# Side-chain swaps in a minibinder against elongation factor G

The target is a portion of bacterial elongation factor G, the GTPase that drives translocation on the ribosome.

Target sequence: MLESEADACLLEPVMKVEVVTPESCMGDVMGDLNRRRGVVLGMDDIPSGKVIRAEVPLGEMFGYATDVRSLSQGRASYAMEFEKYAEAPSSVADAIINKEY

Starting binder, a helical protein of 93 residues: SIERQGLKVLFAVIKRPENREELERIFEQDGISPESRRRFNDFIDAVLRGEEVTEAEIREMLRTVRGMLERTSNRTARAVYRWIIDSLEELLQ

Co-folded model of the target and the binder:
Amino acid sequence: MLESEADACLLEPVMKVEVVTPESCMGDVMGDLNRRRGVVLGMDDIPSGKVIRAEVPLGEMFGYATDVRSLSQGRASYAMEFEKYAEAPSSVADAIINKEY
Amino acid sequence: SIERQGLKVLFAVIKRPENREELERIFEQDGISPESRRRFNDFIDAVLRGEEVTEAEIREMLRTVRGMLERTSNRTARAVYRWIIDSLEELLQ
């Protein structure tokens, strides 16, 4: 009963992240988003480069301003805002259940 | 509740070493007092241990996090603090 109520779904806040980057930096930006458990939803071409849209768990965004600046030599910008709760992956849920944090 | 579960997940992720290290750098940059840092961390630990937190403890955490939000320009920290504030306010309803 209690586990069922608490374990219906371990949820985490997920952010909608938009990154504007020169095309030359796109691969590194995409790779970093993937390492942060980001799911790339789409990309658009613009005259100055690319707009990458992704969903990234809020807790994976620590250090992003520094890292995206480094990856893009200061030429990328980004915005993020809360989008939704999503089920936490099993590795995160297992850590909480096993108190390994 | 959904708010409590989301808080537990976020708090667990915050406790990861790399995130703790980054958050401590943010605290230092923002001039967050040692007492506020202790209150923040103690509340997180209490929730993660499954301890029942009182309304008074929630209100103290709100005061602490609101103060930290006012001091920081770090986008991730701002999002984290606002999310914590919103979640705690929901718990008080």

The site is largely hydrophobic. The target's strands contribute Leu11, Pro13, Tyr78, Met80, Phe82 and Tyr85, a helix and its adjoining loop supply Leu58, Gly59, Met61 and Phe62, and Ile96 and Tyr101 lie toward the C-terminus. The binder faces this surface mainly with helices 1 and 5.

All structures and outcomes here are computed predictions, not laboratory measurements. Each candidate makes one or two swaps in the template, meaning the best binder so far, and is compared with it.

## Trp83→Tyr

Trp83, on binder helix 5, rests against target Pro13, Leu58, Phe82 and Tyr85. Introducing Trp83→Tyr greatly raises predicted affinity, and this candidate becomes the template.

Tyrosine keeps those neighbours and adds a hydrogen bond to target Tyr85, while binder Leu10 and Val13 now reach target Phe62. The patch seems to suit a ring that offers a polar group as well as a packing surface.

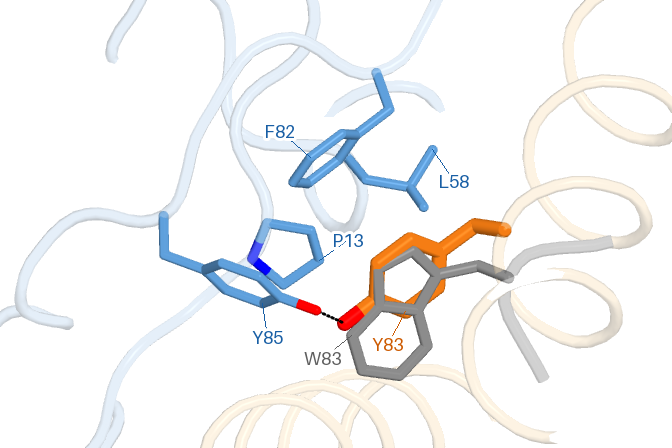
Trp83→Tyr, with the old side chain in gray, the new in orange, and target Pro13, Leu58, Phe82 and Tyr85 in blue. Each close-up shows one of several predicted models, with close polar atoms joined by dashes; some don't hold up in repeat predictions, and the text doesn't count them.

## Ala79→Val and Leu91→Asn

Both sit on helix 5, where Ala79 touches target Met80 and Leu91 has no lasting target partner. This candidate's predicted affinity is far lower than the template's.

Val79 reaches target Met15 and Leu58 as well, but the binder shifts on the site. The branched side chain may wedge a close fit apart, or Asn91 may weaken the binder's own helix.

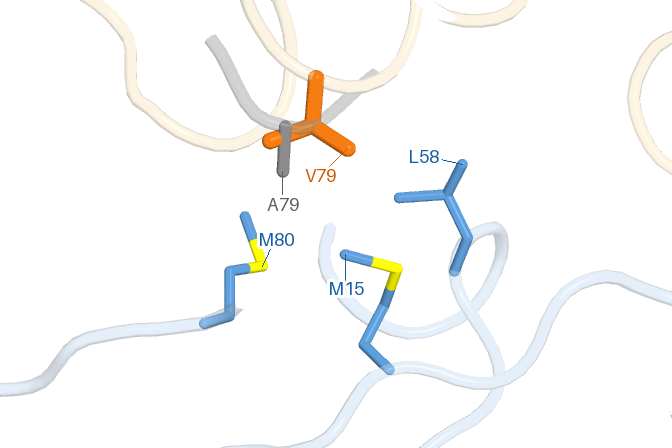
Ala79→Val beside target Met15, Leu58 and Met80.

## Val9→Ala and Ala12→Tyr

On helix 1, Val9 lies against target Leu10, Glu12 and Ile96, and Ala12 against target Ile96 and Tyr101. In modelled binding, the variant is badly impaired.

Ala9 retains only target Glu12, while Tyr12 spreads onto target Val92 and Ala95. Lost hydrophobic packing at 9 and crowding at 12 are both plausible causes.

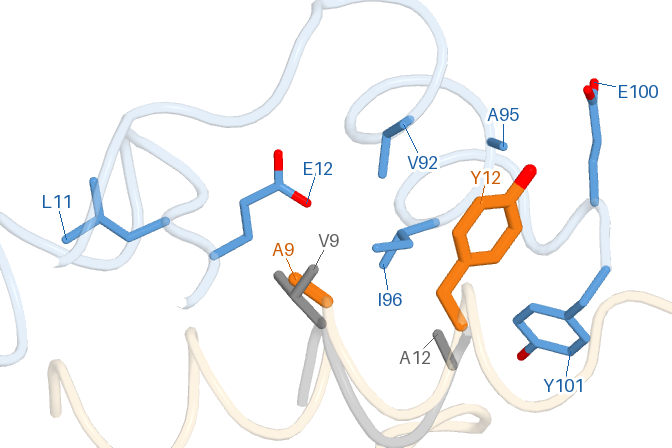
Val9→Ala and Ala12→Tyr among target Glu12, Val92, Ala95, Ile96 and Tyr101.

## Ser73→Asp and Arg75→Ile

Ser73 sits in a binder loop, clear of the target. Arg75, on helix 5, leans on target Tyr78 and hydrogen-bonds to its backbone. When you put both swaps in, predicted affinity rises, and they carry forward.

Ile75 keeps the packing without the hydrogen bond, and Asp73 finds no target partner. A compact hydrophobe may suit the tyrosine ring, or aspartate may stabilize the start of the helix; the contacts don't settle it.

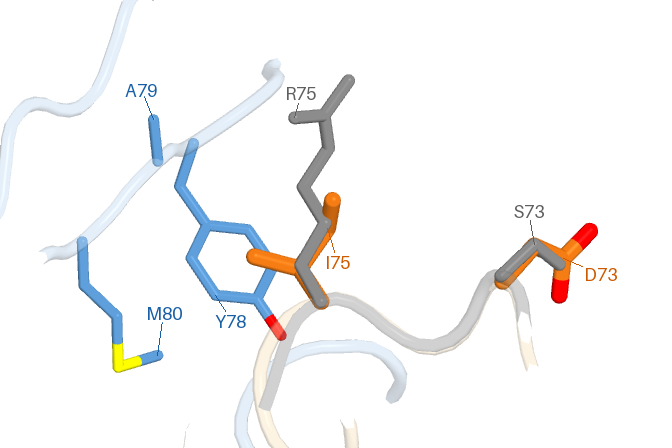
Arg75→Ile and Ser73→Asp with target Tyr78, Ala79 and Met80.

## Gln5→Asn

Gln5, on helix 1, only grazes target Cys9, Leu10 and Leu11. Consider shortening it to asparagine, which is predicted to worsen binding sharply.

Asn5 brushes target Tyr85 instead, and binder Ile2 loses target Leu11 and Tyr85, although binder Val9 gains packing. The start of the helix appears to seat less well.

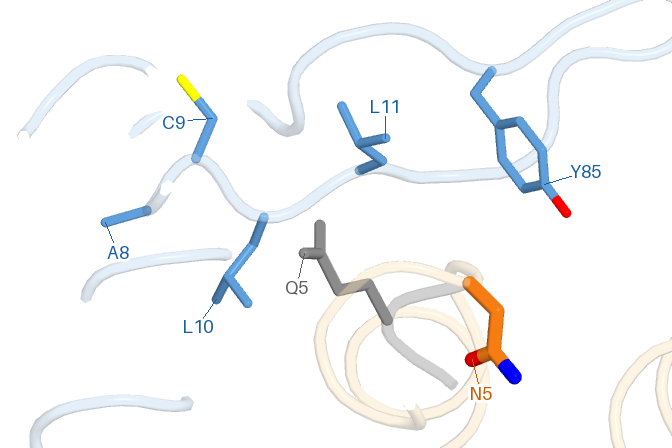
Gln5→Asn near target Cys9, Leu10, Leu11 and Tyr85.

## Ile14→Val and Tyr83→Trp

Ile14, on helix 1, touches target Phe62, and binder Tyr83 sits in its patch, hydrogen-bonded to target Tyr85. Introducing this pair greatly lowers computed affinity.

Both new residues keep the packing, but the hydrogen bond goes, and binder Val13 leaves target Phe62. Since Trp83→Tyr alone gives a large predicted gain, its reversal probably explains much of the loss.

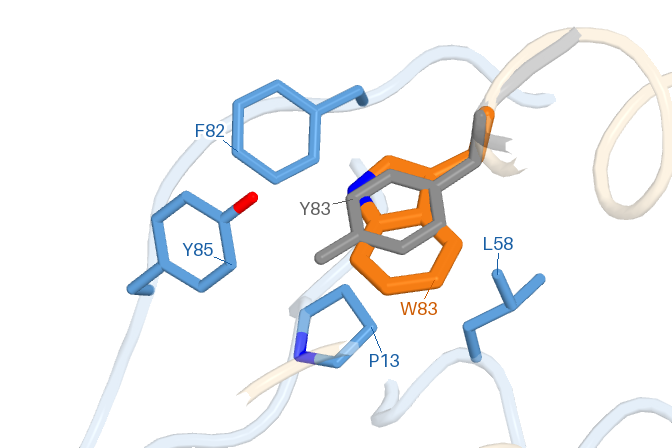
Tyr83→Trp against target Pro13, Leu58, Phe82 and Tyr85.

## Glu3→Asp and Val13→Ile

On helix 1, Glu3 skims target Tyr85, while Val13 covers target Gly59 and Phe62. The variant's affinity, as modelled, is much lower than the template's.

Asp3 stays marginal, and Ile13 keeps only Gly59. Binder Ile14 also loses target Phe62, and binder Tyr83 loses target Leu58. Isoleucine may fit poorly here, though Asp3 could share the blame.

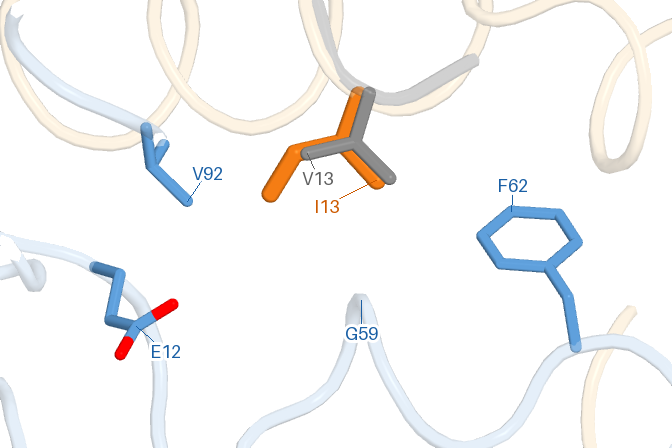
Val13→Ile with target Glu12, Gly59, Phe62 and Val92.

## Val13→Tyr and Tyr83→Asn

These swaps replace binder Val13, over target Gly59 and Phe62, and binder Tyr83, in the patch around target Tyr85. Predicted binding is about unchanged, and the template stays.

Asn83 keeps target Pro13 and Leu58 but gives up Phe82 and Tyr85. Tyr13 hydrogen-bonds to target Glu12 and Arg37 and lies against Gly59 and Val92. A gain at 13 may be offsetting a loss at 83, but neither swap is tested alone.

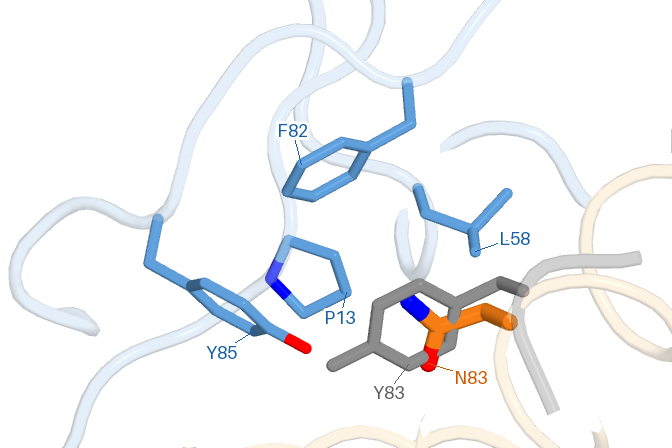
Tyr83→Asn with target Pro13, Leu58, Phe82 and Tyr85.

## Glu3→Thr and Leu48→Lys

Binder Glu3 has only glancing contact with target Tyr85, and Leu48, on helix 3, rests on target Tyr101. With both swaps in, predicted affinity falls steeply.

Thr3 remains peripheral, and Lys48 keeps the packing while adding a hydrogen bond to Tyr101's backbone. Apart from binder Val13 slipping off target Phe62, the contacts offer little explanation.

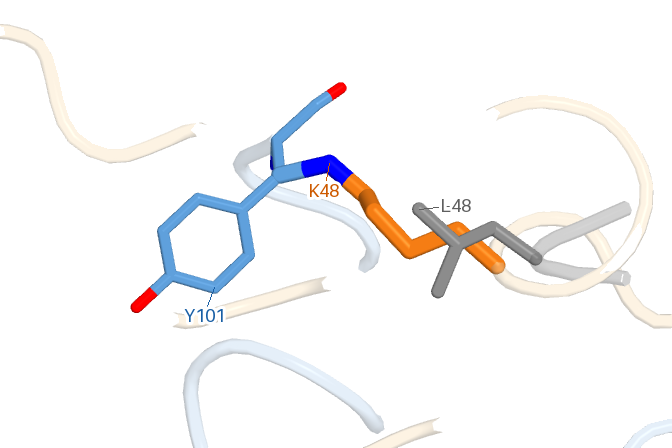
Leu48→Lys beside target Tyr101.

## Ile2→Pro and Thr76→Leu

Ile2, at the start of helix 1, touches target Leu11 and Tyr85. Thr76, on helix 5, meets target Met61 and Met80 and hydrogen-bonds to Tyr78 and the Met61 backbone. Consider this pair, which is predicted to improve binding and joins the template.

Leu76 gives up the hydrogen bonds and nestles among target Met61, Phe62 and Met80, a greasy pocket that plausibly prefers leucine. Pro2 keeps Tyr85, and proline is usually tolerated in a helix's first turn. Binder Gln5 now rests on target Leu10, and binder Glu22 bonds to the backbone of target Gly63. Either swap could carry the gain.

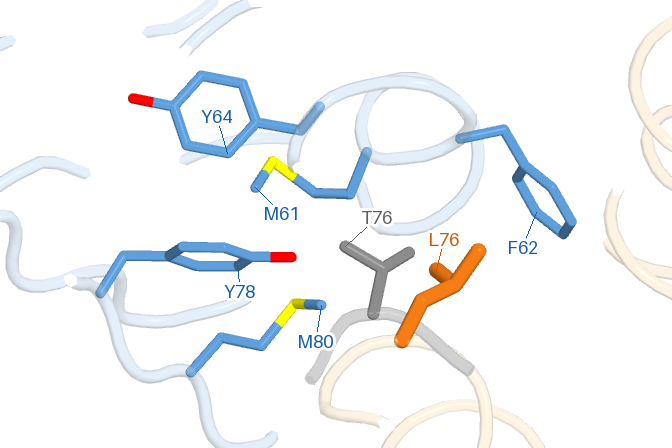
Thr76→Leu among target Met61, Phe62, Tyr78 and Met80.

## Tyr83→Lys

Binder Tyr83 still spans target Pro13, Leu58, Phe82 and Tyr85. Introducing lysine lowers the expected affinity.

Lys83 holds Phe82 and Tyr85 but loses Pro13, Leu58 and the hydrogen bond. The binder shifts, and its Pro2 and Gln5 lose contacts too. A flexible, charged chain seems a poor substitute for the ring.

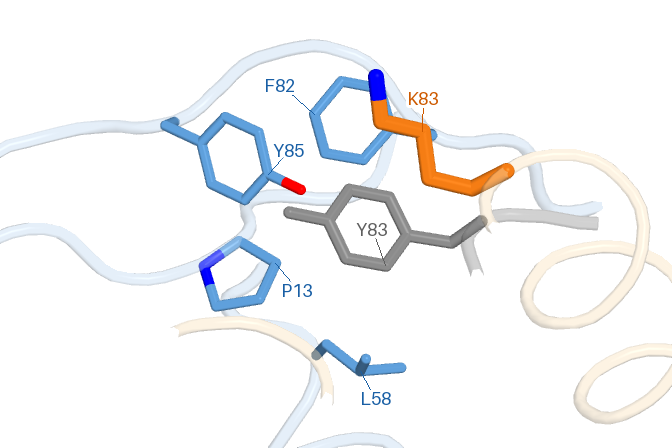
Tyr83→Lys with target Pro13, Leu58, Phe82 and Tyr85.

## Gly6→Leu and Leu48→Ile

Gly6, on helix 1, just reaches target Leu11, Pro13 and Tyr85, and binder Leu48 lies on target Tyr101. The candidate's computed affinity is far below the template's.

Leu6 packs against Leu11 and Tyr85, but binder Pro2 loses Tyr85, and binder Gln5 loses its hydrogen bond to the Leu11 backbone. Ile48 scarcely meets Tyr101. Bulk at 6 may displace its neighbours, and looser packing at 48 may add to the cost.

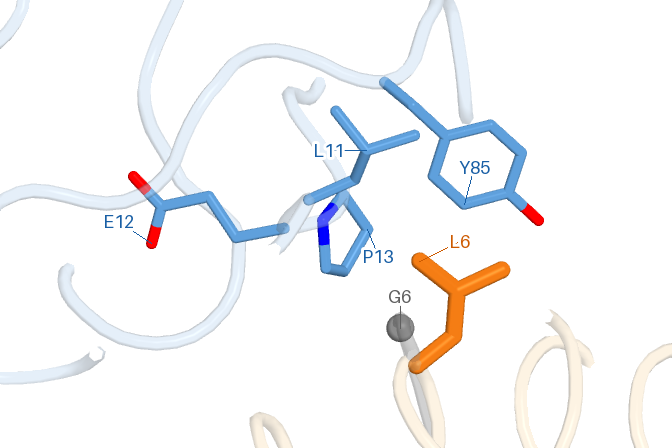
Gly6→Leu facing target Leu11, Glu12, Pro13 and Tyr85.

## Glu3→Asp

Binder Glu3, at the fringe of target Tyr85, is now shortened on its own. Modelled binding is impaired.

Asp3 gains a hydrogen bond to Tyr85, yet binder Leu10, Ile14 and Val80 all lose target Phe62. The new bond may come at the expense of more valuable packing elsewhere. This also cautions against blaming Val13→Ile alone for the earlier paired result.

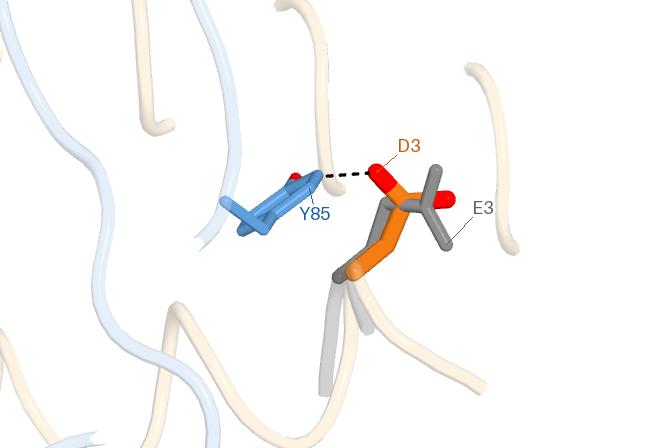
Glu3→Asp beside target Tyr85.

## Gln5→Leu and Leu76→Lys

Binder Gln5 touches target Leu10 and bonds to the Leu11 backbone, while binder Leu76 sits among target Met61, Phe62 and Met80. When you make both swaps, predicted affinity falls sharply.

The binder can no longer be placed reliably, so there are no contacts to read. Leucine cannot make glutamine's side-chain hydrogen bond, and lysine would bring charge into a hydrophobic pocket; either could be responsible.

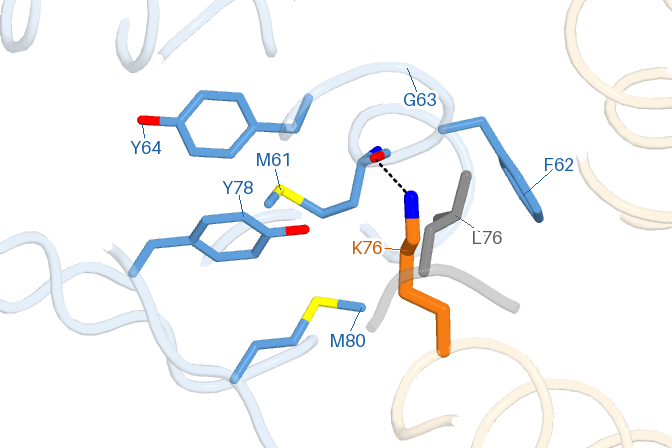
Leu76→Lys with target Met61, Phe62, Tyr78 and Met80.

## Val13→Leu and Leu23→Ala

Binder Val13 contacts target Gly59 and Phe62, and Leu23, on helix 2, also meets that ring. Consider these swaps together, which are expected to make binding much worse.

Leu13 keeps only Gly59, Ala23 has no stable target contact, and binder Val80 leaves Phe62 too. Uncovering the phenylalanine is the likely cost.

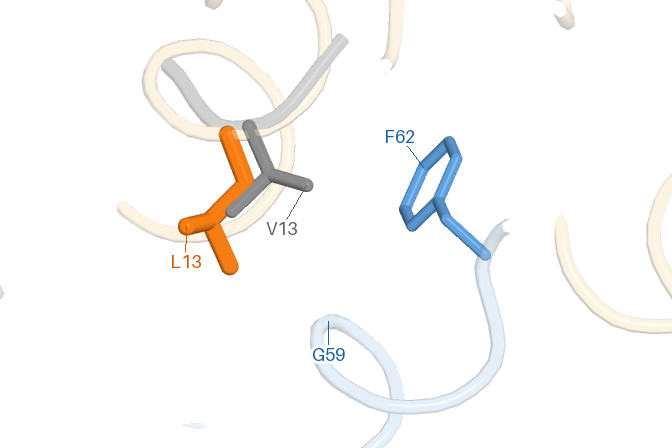
Val13→Leu near target Gly59 and Phe62.

## Arg49→Lys

Arg49, on helix 3, brushes target Lys99. Introducing lysine keeps predicted affinity about level, and the swap is not retained.

Lys49 makes the same faint contact. Keeping the charge at the rim of the interface probably changes little.

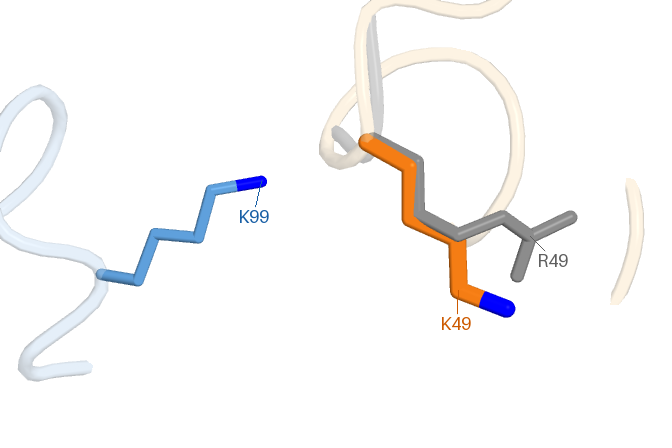
Arg49→Lys near target Lys99.

## Leu23→Met and Ala46→Arg

Binder Leu23 lies against target Phe62, whereas Ala46, on helix 3, has no persistent target contact. The variant's predicted affinity is about that of the template, which stays.

Met23 still meets Phe62, and Arg46 remains unengaged. Another sizeable hydrophobe can apparently do leucine's job.

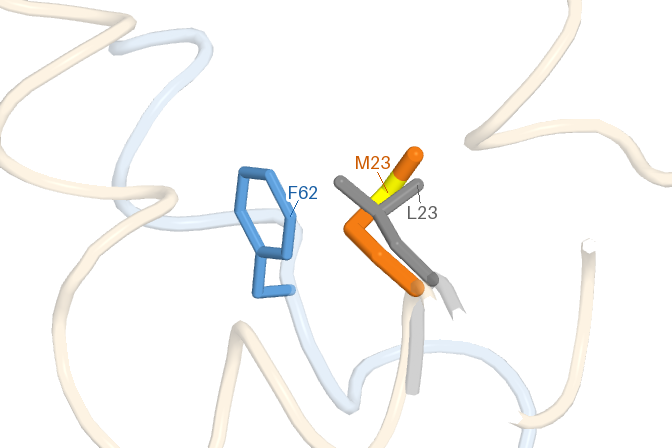
Leu23→Met against target Phe62.

## Gln5→His

This swap alone replaces the binder glutamine that touches target Leu10 and bonds to the Leu11 backbone. Computed binding is severely impaired.

His5 leans on Leu11 without the hydrogen bond, and binder Leu10 and Ile14 lose target Phe62. As with asparagine, the replacement may lack glutamine's reach and flexibility.

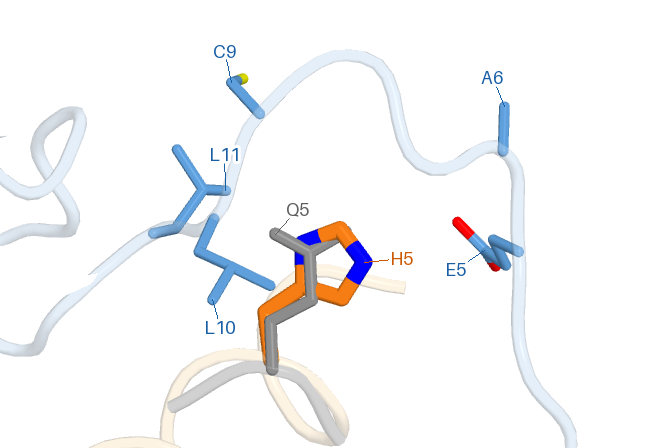
Gln5→His beside target Cys9, Leu10 and Leu11.

## Gly6→Ser and Ala12→Gly

Binder Gly6 lightly touches target Leu11, Pro13 and Tyr85, and binder Ala12 sits on target Ile96 and Tyr101. When you put these swaps in, predicted affinity falls.

Ser6 contacts target Leu11, Glu12 and Tyr85, but binder Gln5 loses its hydrogen bond, as it does with leucine at 6. Gly12 hardly reaches its partners, and binder Val9 loses Ile96. A side chain at 6 may intrude, while glycine at 12 may cost both packing and helix stability.

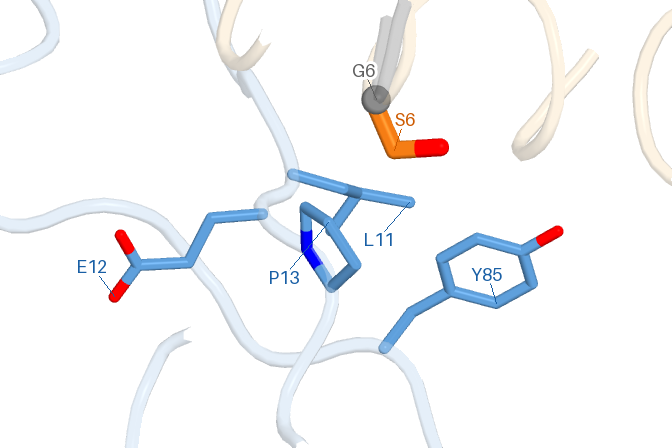
Gly6→Ser facing target Leu11, Glu12, Pro13 and Tyr85.

## The final design and what the target wants

The best design carries Ile2→Pro, Ser73→Asp, Arg75→Ile, Thr76→Leu and Trp83→Tyr. It is predicted to bind far better than the starting binder, and its interface is modelled with confidence.

Final sequence: SPERQGLKVLFAVIKRPENREELERIFEQDGISPESRRRFNDFIDAVLRGEEVTEAEIREMLRTVRGMLERTDNILARAVYRYIIDSLEELLQ

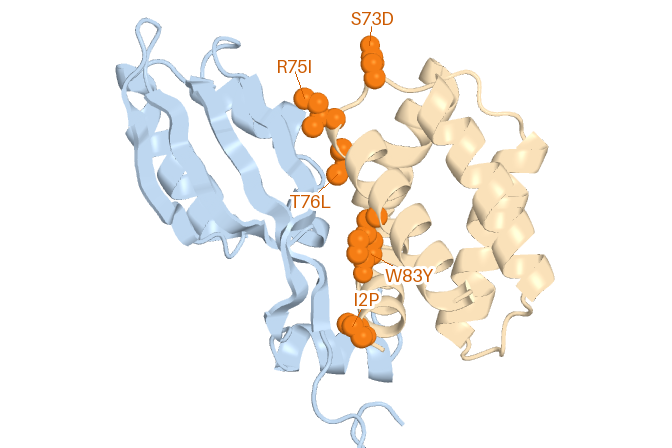
The final complex, with the target in pale blue, the binder in pale orange and the side chains that differ from the start as orange spheres.

The predictions favor a hydrophobic collar around target Phe62, built from binder Leu10, Val13, Ile14, Leu23, Leu76 and Val80, with methionine apparently acceptable at 23. Many of the poorer candidates loosen this collar, even from a distance.

On helix 5, the clearest preference is tyrosine at 83, which combines packing with a hydrogen bond to target Tyr85 and outperforms tryptophan and lysine. Aliphatic side chains at 75 and 76 and a small alanine at 79 appear to suit the surface around target Met80, though that evidence comes from paired swaps.

On helix 1, the predictions favor glutamine at 5, bonded to the target's backbone, and glutamate over aspartate at 3. Less directly, they support keeping binder Gly6, and keeping Val9, Ala12 and helix 3's Leu48 against the target's C-terminal region.

They argue against asparagine or histidine at 5 and, more tentatively, against charge at 76, bulk at 6 or 79, and isoleucine or leucine at 13, although tyrosine there can find polar partners. Across the site, they give no reason to buy a new local contact at the price of packing around target Phe62.